# Side-chain replacements in a minibinder against UPF0234 protein HMPREF9465_01607

The target is the betaproteobacterial UPF0234 protein HMPREF9465_01607.

Target sequence: MPSFDVEVKADAVELRNAVDQAQKEIGTRYDFRGTKASVEQKDLELYLVAESDFQLRQVRDVLIGKLAKRGIDVRFLDETKAPEKIGGDCLKQTIVVKEGVTKELGKTIQGIIKNAKALKLTAAIQGDIVRVSGAKRDALQEAIALLKTEVKEVPLNFTNFRA

Starting binder sequence: DEEDDEEVTPEGYARAMRRVQKIARKMMRALERRGRKGLKKYKKELRRKIKMAEYKARRADGEHRDFFEFKRDNYRKLLDFYSQ

Predicted structure:
């Protein structure tokens, strides 16, 4: 049966490169010189360090610029965690890079597919992806366009096309 | 510290920015301890620094004008950040 998978996944190589370039710029720019400002990555967590909330915004702006240059959509960033005070009068903020279709997003995708009754497609949540399947390849292509239009909160990838 | 050098060098730019960051830390602490009332004197100080930098930039050319505009712009960014 024809199918494809919906996934949420940023380009890992470009993400690493963007963060590395952001840290390099923070290490050389006059506005950060002599401060503890930094950005680092561990897996899907980004750690921003600054000496004030003002500087934290500046660090974030550098990071966002590098991500944009490399085509990483900022919707991949979960910035909901509040900054924490750490030693040395610094702030640390952890930004989480979204990966995987959440249970809530999966249900949203299923609803969108179910409501498009004319397409006669089925959407099944399988771990951190959603598999969309049906008899007609044209309907699957329409579903891709529909999901791109309806799902705004995070970028979607469409992979694992099966005949 | 306000009469700190105005040399148009990498070190001069760095010193100017360290002054901006020092004021930013003080404003963050004042906001935390005293709310928006604690920002009043710092906002007044920033407006004065912006006016002075604008005045100096208007009278300068080339690299010196760039330096004073840099100072003005960064004091302005800080003022705007705490004026939300």
């Amino acid at each position: 049966m024809p199918s494809f998978d919906v996934e949420v996944k940023a380009d890992a190589v470009e993400l690493r490169n963007a963060v590395d370039q952001a840290q390099k710029e923070i290490g050389t720019r006059y506005d950060f010189r002599g401060t503890k400002a930094s950005v680092e990555q561990k897996d899907l967590e980004l750690y921003l360090v600054a000496e004030s909330d003002f500087q934290l915004r500046q660090v974030r702006d550098v990071l966002i610029g590098k991500l944009a240059k490399r085509g990483i959509d900022v919707r991949f960033l979960d910035e909901t965690k509040a900054p924490e005070k750490i030693g040395g009068d610094c702030l640390k903020q952890t930004i989480v890079v979204k990966e995987g279709v959440t249970k809530e997003l999966g249900k949203t995708i299923q609803g969108i597919i179910k409501n498009a009754k004319a397409l006669k497609l089925t959407a099944a949540i399988q771990g951190d992806i959603v598999r969309v399947s049906g008899a007609k390849r044209d309907a699957l292509q329409e579903a891709i366009a529909l999901l791109k239009t309806e799902v705004k909160e995070v970028p979607l990838n469409f992979t694992n096309f099966r005949a | 510290d306000e009469e700190d050098d105005e040399e148009v060098t990498p070190e001069g730019y760095a010193r100017a920015m360290r002054r901006v960051q020092k004021i930013a830390r003080k404003m963050m602490r004042a906001l935390e301890r005293r709310g928006r009332k604690g920002l009043k004197k710092y906002k007044k100080e920033l407006r004065r620094k912006i006016k002075m930098a604008e005045y100096k930039a208007r009278r300068a050319d080339g690299e010196h004008r760039d330096f004073f505009e840099f100072k003005r712009d960064n004091y302005r960014k800080l003022l705007d950040f705490y004026s939300q």

All structures and outcomes here are computed predictions, not laboratory measurements.

## R29S+F81E

In the starting design, binder Arg29 (helix 1) forms a salt bridge with target Asp89, and binder Phe81 (helix 3) rests against target Asp53, Phe54 and Arg57. With R29S+F81E, the binder is expected to bind far less tightly. No reliable pose emerges. Trading an aromatic ring for a carboxylate near target Asp53 is a plausible cause, although the two replacements are not separated.

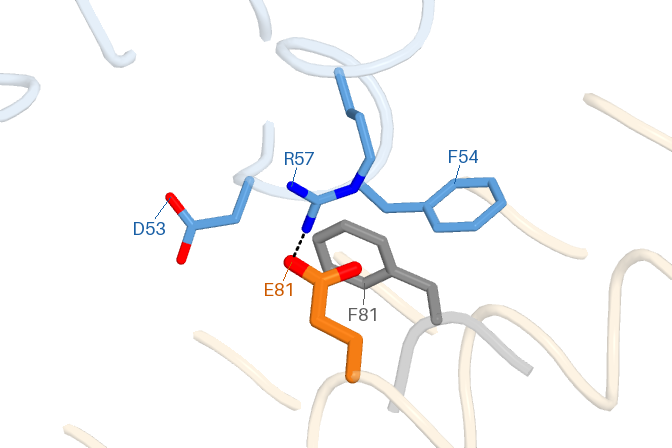
F81E beside target Asp53, Phe54 and Arg57, with the old side chain gray, the new one orange and target residues blue. Only one of the repeated predictions is pictured each time, with dashes for its possible hydrogen bonds; the text goes by what most predictions agree on, which may be fewer bonds.

## A24R+R25P+R29I

Along binder helix 1, Ala24 touches target Phe54, while Arg25 and Arg29 pair with target Glu51 and Asp89, respectively. The predicted affinity of A24R+R25P+R29I comes out far behind that of the running best. The model cannot place this candidate with confidence. Both salt-bridging side chains are gone, proline probably distorts the helix, and arginine may not fit where alanine sat.

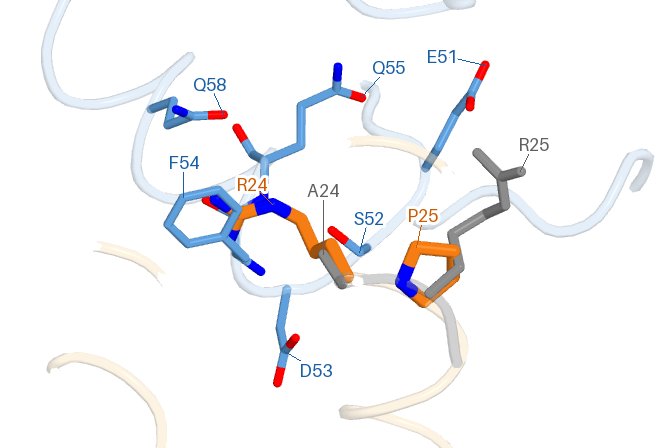
A24R+R25P laid onto the earlier design's pose, near target Glu51, Ser52, Asp53 and Phe54.

## T9D+Q21N

Binder Thr9 lies in a loop without lasting target contact. Binder Gln21, in helix 1, touches target Gln55 and hydrogen-bonds to target Gln58 and the Asp31 backbone. With T9D+Q21N in place, predicted binding is stronger, and this candidate becomes the running best. The shorter Asn21 keeps only the backbone bond, Asp9 makes no steady contact, and binder Arg29 loses its salt bridge. These contacts do not explain the gain.

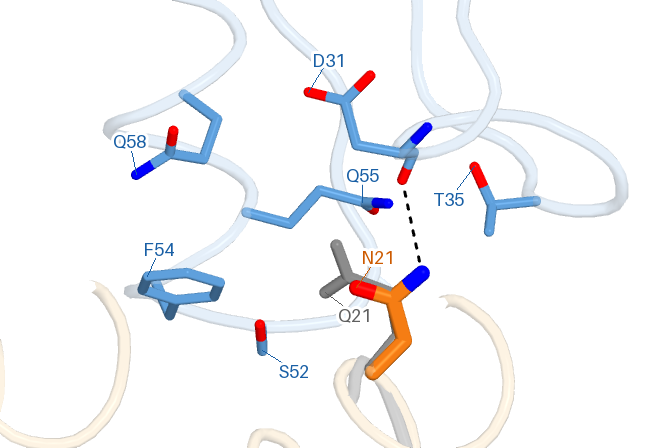
Q21N among target Asp31, Gln55 and Gln58.

## M17Y+R25I+L78F

Binder Met17 (helix 1) lies against target Tyr30 and Asp31, binder Arg25 pairs with target Glu51, and binder Leu78 (helix 3) meets target Phe54. Built from the running best, M17Y+R25I+L78F is predicted to be much the weaker binder. Its placement is uncertain. Isoleucine cannot form a salt bridge, and the two new rings may crowd the interface.

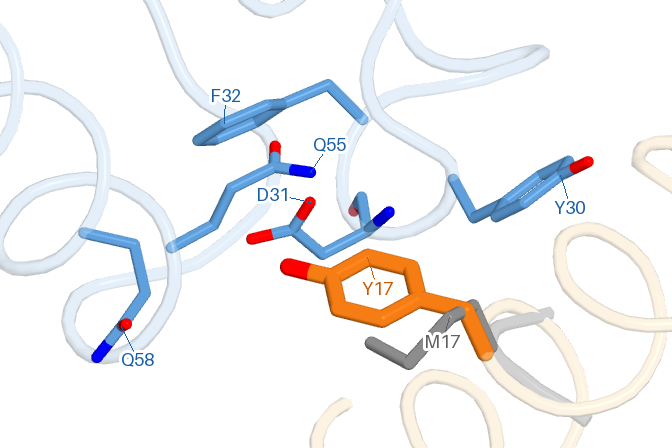
M17Y laid onto the earlier design's pose, near target Tyr30 and Asp31.

## R25D+Y82F

Binder Arg25 pairs with target Glu51, and binder Tyr82, in helix 3, touches and hydrogen-bonds to target Asp53. Computed binding for R25D+Y82F is likely much worse than for the running best. Neither new residue holds a steady target contact. Aspartate reverses the charge facing an acidic loop and phenylalanine lacks the bonding hydroxyl, so either could contribute.

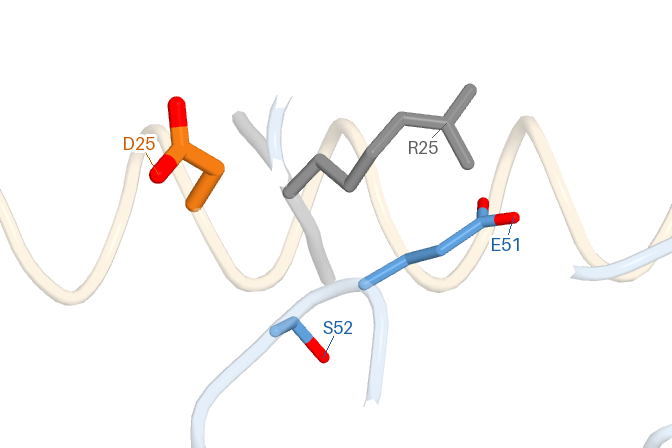
R25D near target Glu51 and Ser52.

## E11I+Y13P+L78M

In binder helix 1, Glu11 grazes target Arg33 and Tyr13 leans on target Tyr30, while Leu78 in helix 3 meets target Phe54. For E11I+Y13P+L78M, modelled binding is far weaker than that of the running best. Pro13 and Met78 keep the same partners, Ile11 has none, and binder Asn21 loses its backbone bond. Proline offers less surface than tyrosine and may disturb the helix.

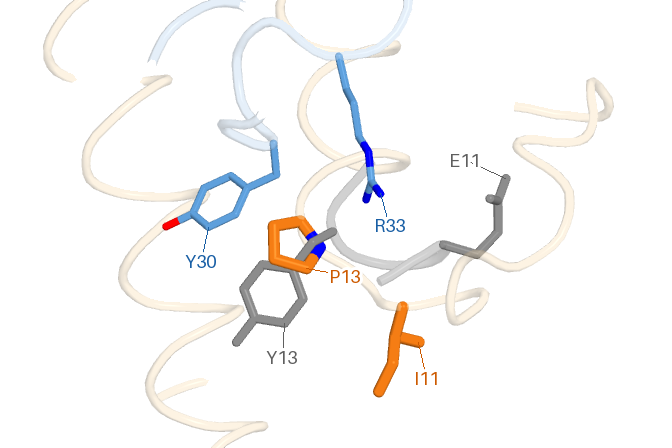
Y13P+E11I near target Tyr30 and Arg33.

## D9T+Y42H+K77E

Binder Asp9 and Tyr42 (helix 2) have no lasting target contacts. Binder Lys77, in helix 3, touches target Phe54 and sits near the like-charged target Arg29. With D9T+Y42H+K77E, the binder is expected to bind less tightly. Glu77 still touches target Phe54, and the other two positions remain out of contact. Removing the like-charge pair brings no net benefit, and the contacts leave the decline unexplained.

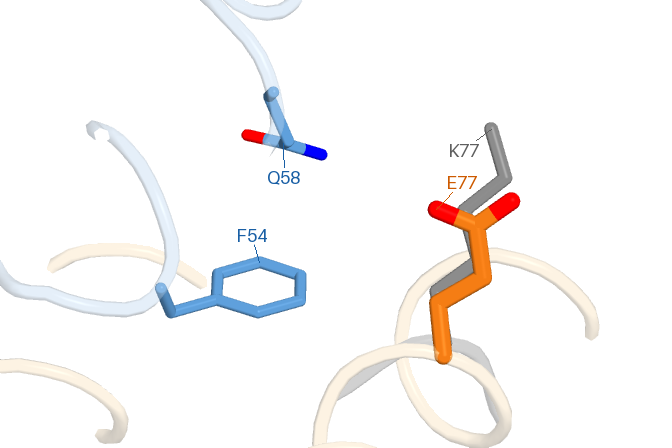
K77E near target Phe54 and Gln58.

## Y13W+M28I

Binder Tyr13 leans on target Tyr30, and binder Met28, in helix 1, lies across target Ser52, Asp53 and Leu91. The predicted affinity of Y13W+M28I comes out about even with the running best, which is retained. Trp13 keeps the aromatic contact, while Ile28 only brushes target Asp53. The pose shifts: binder Val20 takes over from Ala24 at target Phe54, and binder Asn21 moves its hydrogen bond to target Ser52. These new contacts may offset the lost ones.

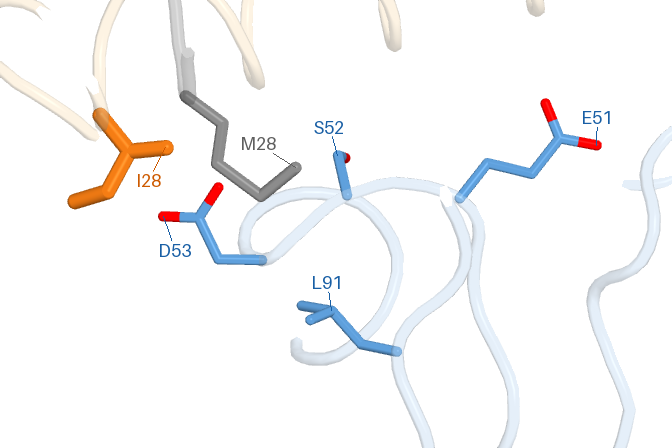
M28I near target Ser52, Asp53 and Leu91.

## Y13W+M28E+E32A

Besides binder Tyr13 at target Tyr30 and binder Met28 at target Ser52, Asp53 and Leu91, this candidate alters Glu32 of helix 1, which pairs with target Lys85. With Y13W+M28E+E32A in place, predicted binding is far weaker than for the running best. Glu28 brings negative charge against target Asp53, Ala32 forms no salt bridge, and binder Tyr82 loses its hydrogen bond. Because Trp13 was tolerated alongside Ile28, the other two replacements are the likelier causes.

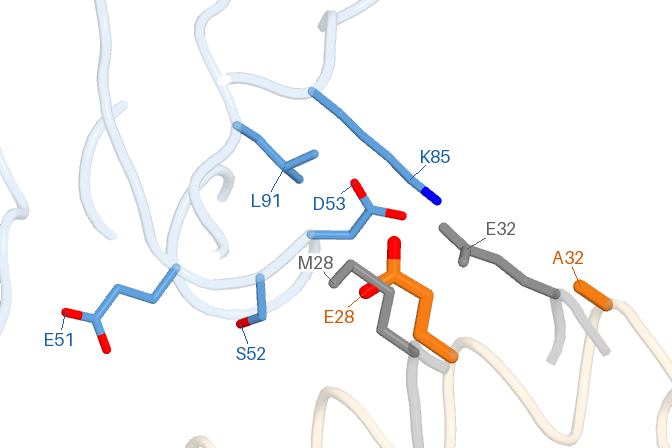
M28E+E32A near target Asp53, Lys85 and Leu91.

## Y13F+R25F+F81D

Binder Tyr13 touches target Tyr30, binder Arg25 pairs with target Glu51, and binder Phe81 covers target Asp53, Phe54 and Arg57. Y13F+R25F+F81D is predicted to be a much weaker binder than the running best. Phe13 preserves its contact, Phe25 touches target Asp89, and Asp81 forms a salt bridge with target Arg57. That new pair apparently cannot make up for the lost arginine and the lost ring at position 81.

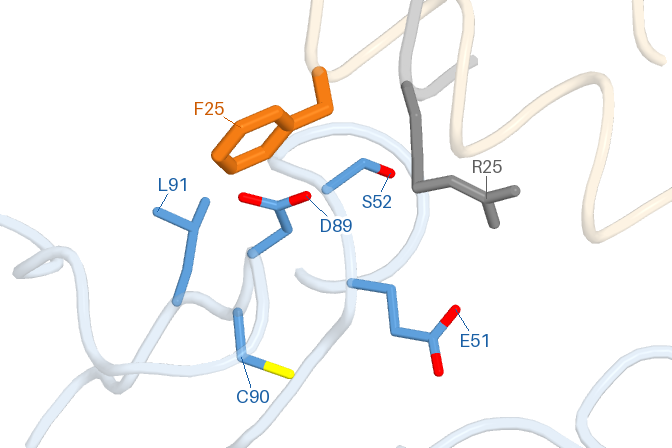
R25F near target Glu51, Ser52 and Asp89.

## E11S+R25F+L78Y

Binder Glu11 skims target Arg33, binder Arg25 pairs with target Glu51, and binder Leu78 meets target Phe54. Modelled binding for E11S+R25F+L78Y is likely far worse than for the running best. No dependable pose is found. Loss of positive charge at position 25 is again a suspect, as is extra bulk at position 78.

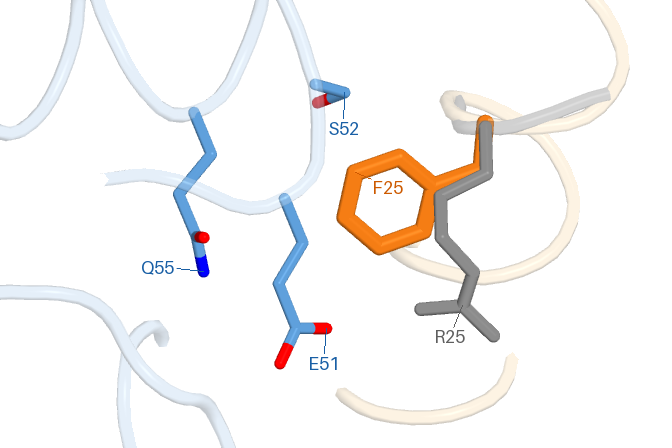
R25F laid onto the earlier design's pose, near target Glu51, Ser52 and Gln55.

## E2D+M28E

Binder Glu2 sits in a loop with no steady target contact, whereas binder Met28 touches target Ser52, Asp53 and Leu91. The computed binding of E2D+M28E is far weaker than that of the running best. Glu28 again presses against target Asp53, and a new salt bridge from binder Lys77 to target Asp31 does not compensate. Since Asp2 is a conservative change that stays out of contact, repulsion at position 28 is the probable cause.

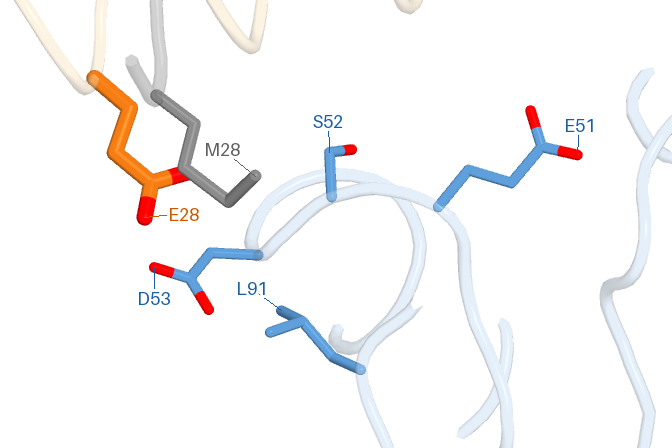
M28E near target Glu51, Ser52, Asp53 and Leu91.

## P10D+R18K+N74T

Binder Pro10, in helix 1, rests on target Tyr30, while binder Arg18 (helix 1) and Asn74 (helix 3) have no lasting target contacts. With P10D+R18K+N74T, the binder is expected to bind more tightly, and this candidate becomes the running best. Asp10 forms a salt bridge with target Arg33, Thr74 grazes target Phe54, and Lys18 remains free. As with Y13W+M28I, binder Val20 reaches target Phe54 and binder Asn21 bonds to target Ser52. The new salt bridge is a plausible source of the gain, though no candidate isolates it.

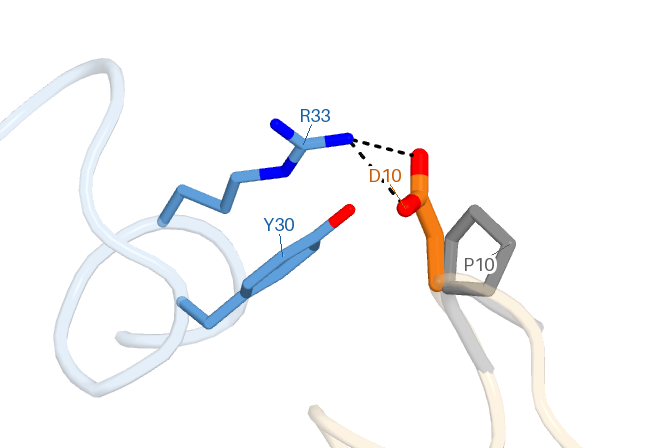
P10D near target Tyr30 and Arg33, with the old binder laid onto the new pose.

## D10Q+A14N+L78W

Binder Asp10 now pairs with target Arg33, binder Ala14 (helix 1) sits against target Gly34, and binder Leu78 meets target Phe54. The predicted affinity of D10Q+A14N+L78W falls far behind that of the running best. The pose is too uncertain to read. Glutamine removes the charge facing target Arg33, and the other replacements add bulk that may not fit.

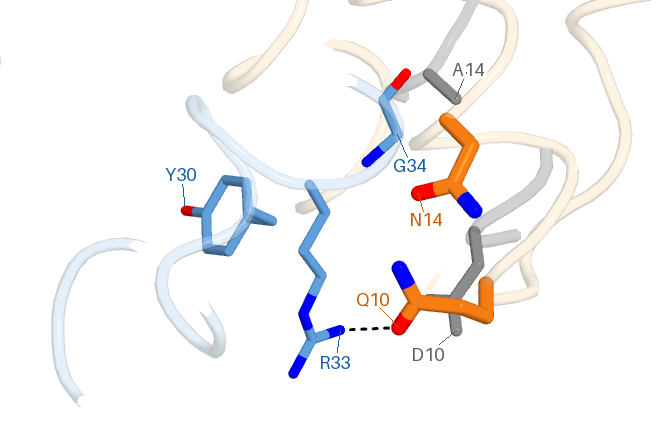
D10Q+A14N near target Tyr30, Arg33 and Gly34.

## N21R+R25Y

Binder Asn21 touches target Glu51 and Gln55 and hydrogen-bonds to target Ser52. Binder Arg25 now bonds to the target Glu51 backbone and pairs with target Asp89. With N21R+R25Y in place, predicted binding is far weaker than for the running best. Arg21 reaches toward target Thr35 and the Arg33 backbone instead, and Tyr25 only skims its former partners. The binder thus loses its polar hold on the target's Glu51–Ser52 loop, which probably accounts for the drop.

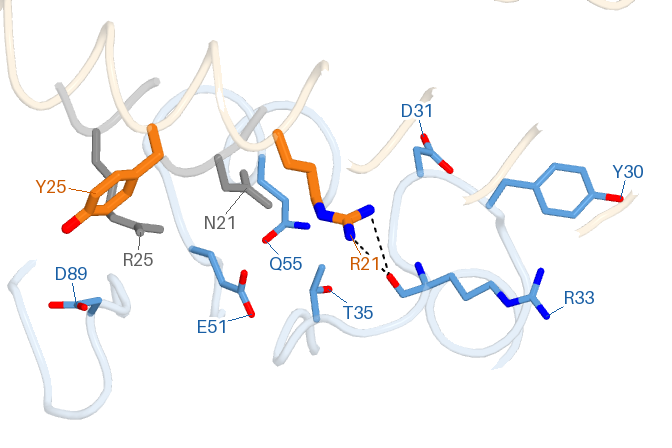
N21R+R25Y among target Arg33, Thr35, Glu51 and Asp89.

## E6D+M28Q

Binder Glu6 is a loop residue with no steady target contact, and binder Met28 rests on target Asp53. E6D+M28Q is predicted to bind about as well as the running best, which stays in place. Asp6 remains free and Gln28 keeps the contact, although binder Tyr82 loses its hydrogen bond. Glutamine is a neutral counterpart of glutamate, so the result supports charge as the problem with Glu28.

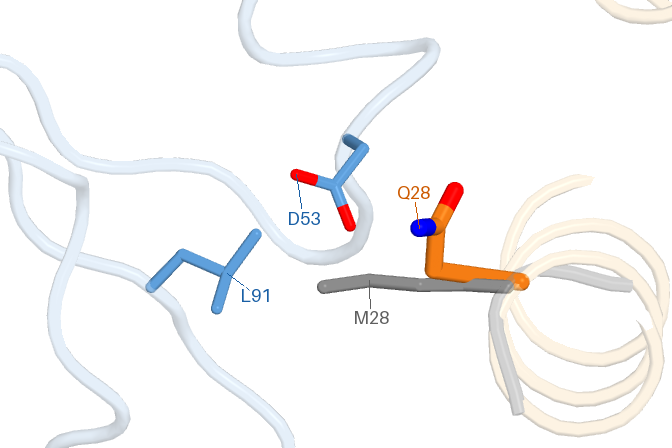
M28Q near target Asp53 and Leu91.

## A24S+F81D

Binder Ala24 lightly touches target Ser52, Asp53 and Phe54, and binder Phe81 covers target Asp53, Phe54 and Arg57. Computed binding for A24S+F81D is likely worse than for the running best. Ser24 bonds to the target Phe54 backbone, Asp81 pairs with target Arg57, and binder Lys18 pairs with target Glu51. These polar gains seem not to repay the loss of the ring's broad packing.

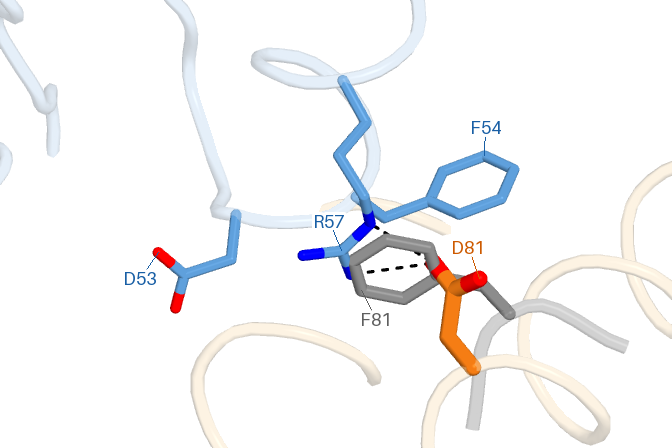
F81D beside target Asp53, Phe54 and Arg57.

## R25Q+F81A+Y82R

Binder Arg25 engages target Glu51, Ser52 and Asp89, binder Phe81 covers target Asp53, Phe54 and Arg57, and binder Tyr82 bonds to target Asp53. Modelled binding of R25Q+F81A+Y82R is far weaker than that of the running best. Gln25 makes backbone hydrogen bonds but no salt bridge, Ala81 touches only target Phe54, and Arg82 pairs with target Asp53. The lost charge at 25 and reduced packing at 81 probably outweigh the new pair.

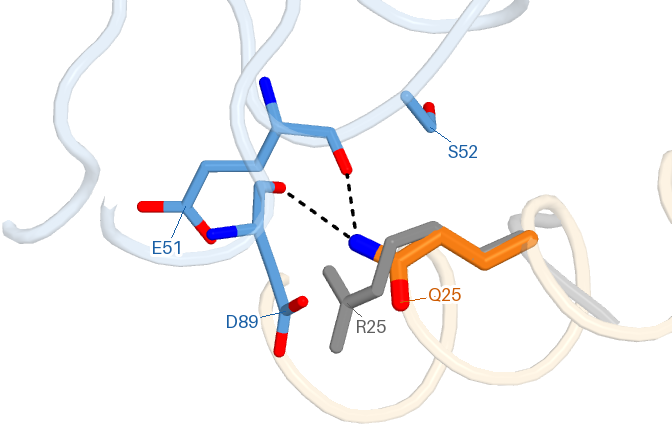
R25Q near target Glu51, Ser52 and Asp89.

## Final design

The best design overall carries T9D+Q21N and P10D+R18K+N74T. It is predicted to bind far better than the starting design, and its interface is modelled with confidence.

Final binder sequence: DEEDDEEVDDEGYARAMKRVNKIARKMMRALERRGRKGLKKYKKELRRKIKMAEYKARRADGEHRDFFEFKRDTYRKLLDFYSQ

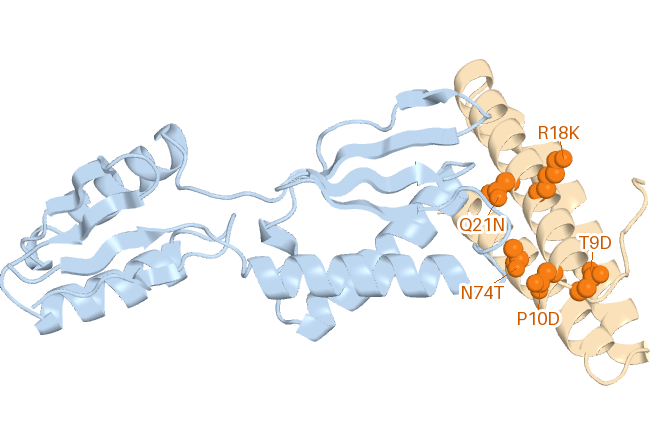
The final complex, with the target pale blue, the binder pale orange and side chains that differ from the start as orange spheres.

## What the predictions favor

The predictions favor a binder that packs around target Phe54 and places complementary charges on the nearby loops. Binder Val20, Lys77, Leu78 and Phe81 surround that ring, with Phe81 also covering target Asp53 and Arg57. Every candidate replacing Phe81 or Leu78 fares worse, although always with other replacements present. This argues for a ring at 81, rather than a small or acidic residue, and for leucine rather than an aromatic at 78.

Facing target Glu51, Ser52 and Asp89, the preferred binder residues are arginine at 25 and the short, polar asparagine at 21. Every candidate lacking Arg25 shows a large predicted loss, though none changes it alone. Beside target Asp53, binder position 28 accepts methionine, isoleucine or glutamine, but glutamate is best avoided. Binder Tyr82 donates a hydrogen bond there, which can be lost without an evident net cost.

At the target's Tyr30–Gly34 loop, the favored binder has aspartate at 10 to pair with target Arg33, an aromatic at 13 against target Tyr30, and a small residue at 14, with Met17 and Phe70 completing the packing. The predictions discourage introducing proline into helix 1 and giving up broad packing for a single salt bridge.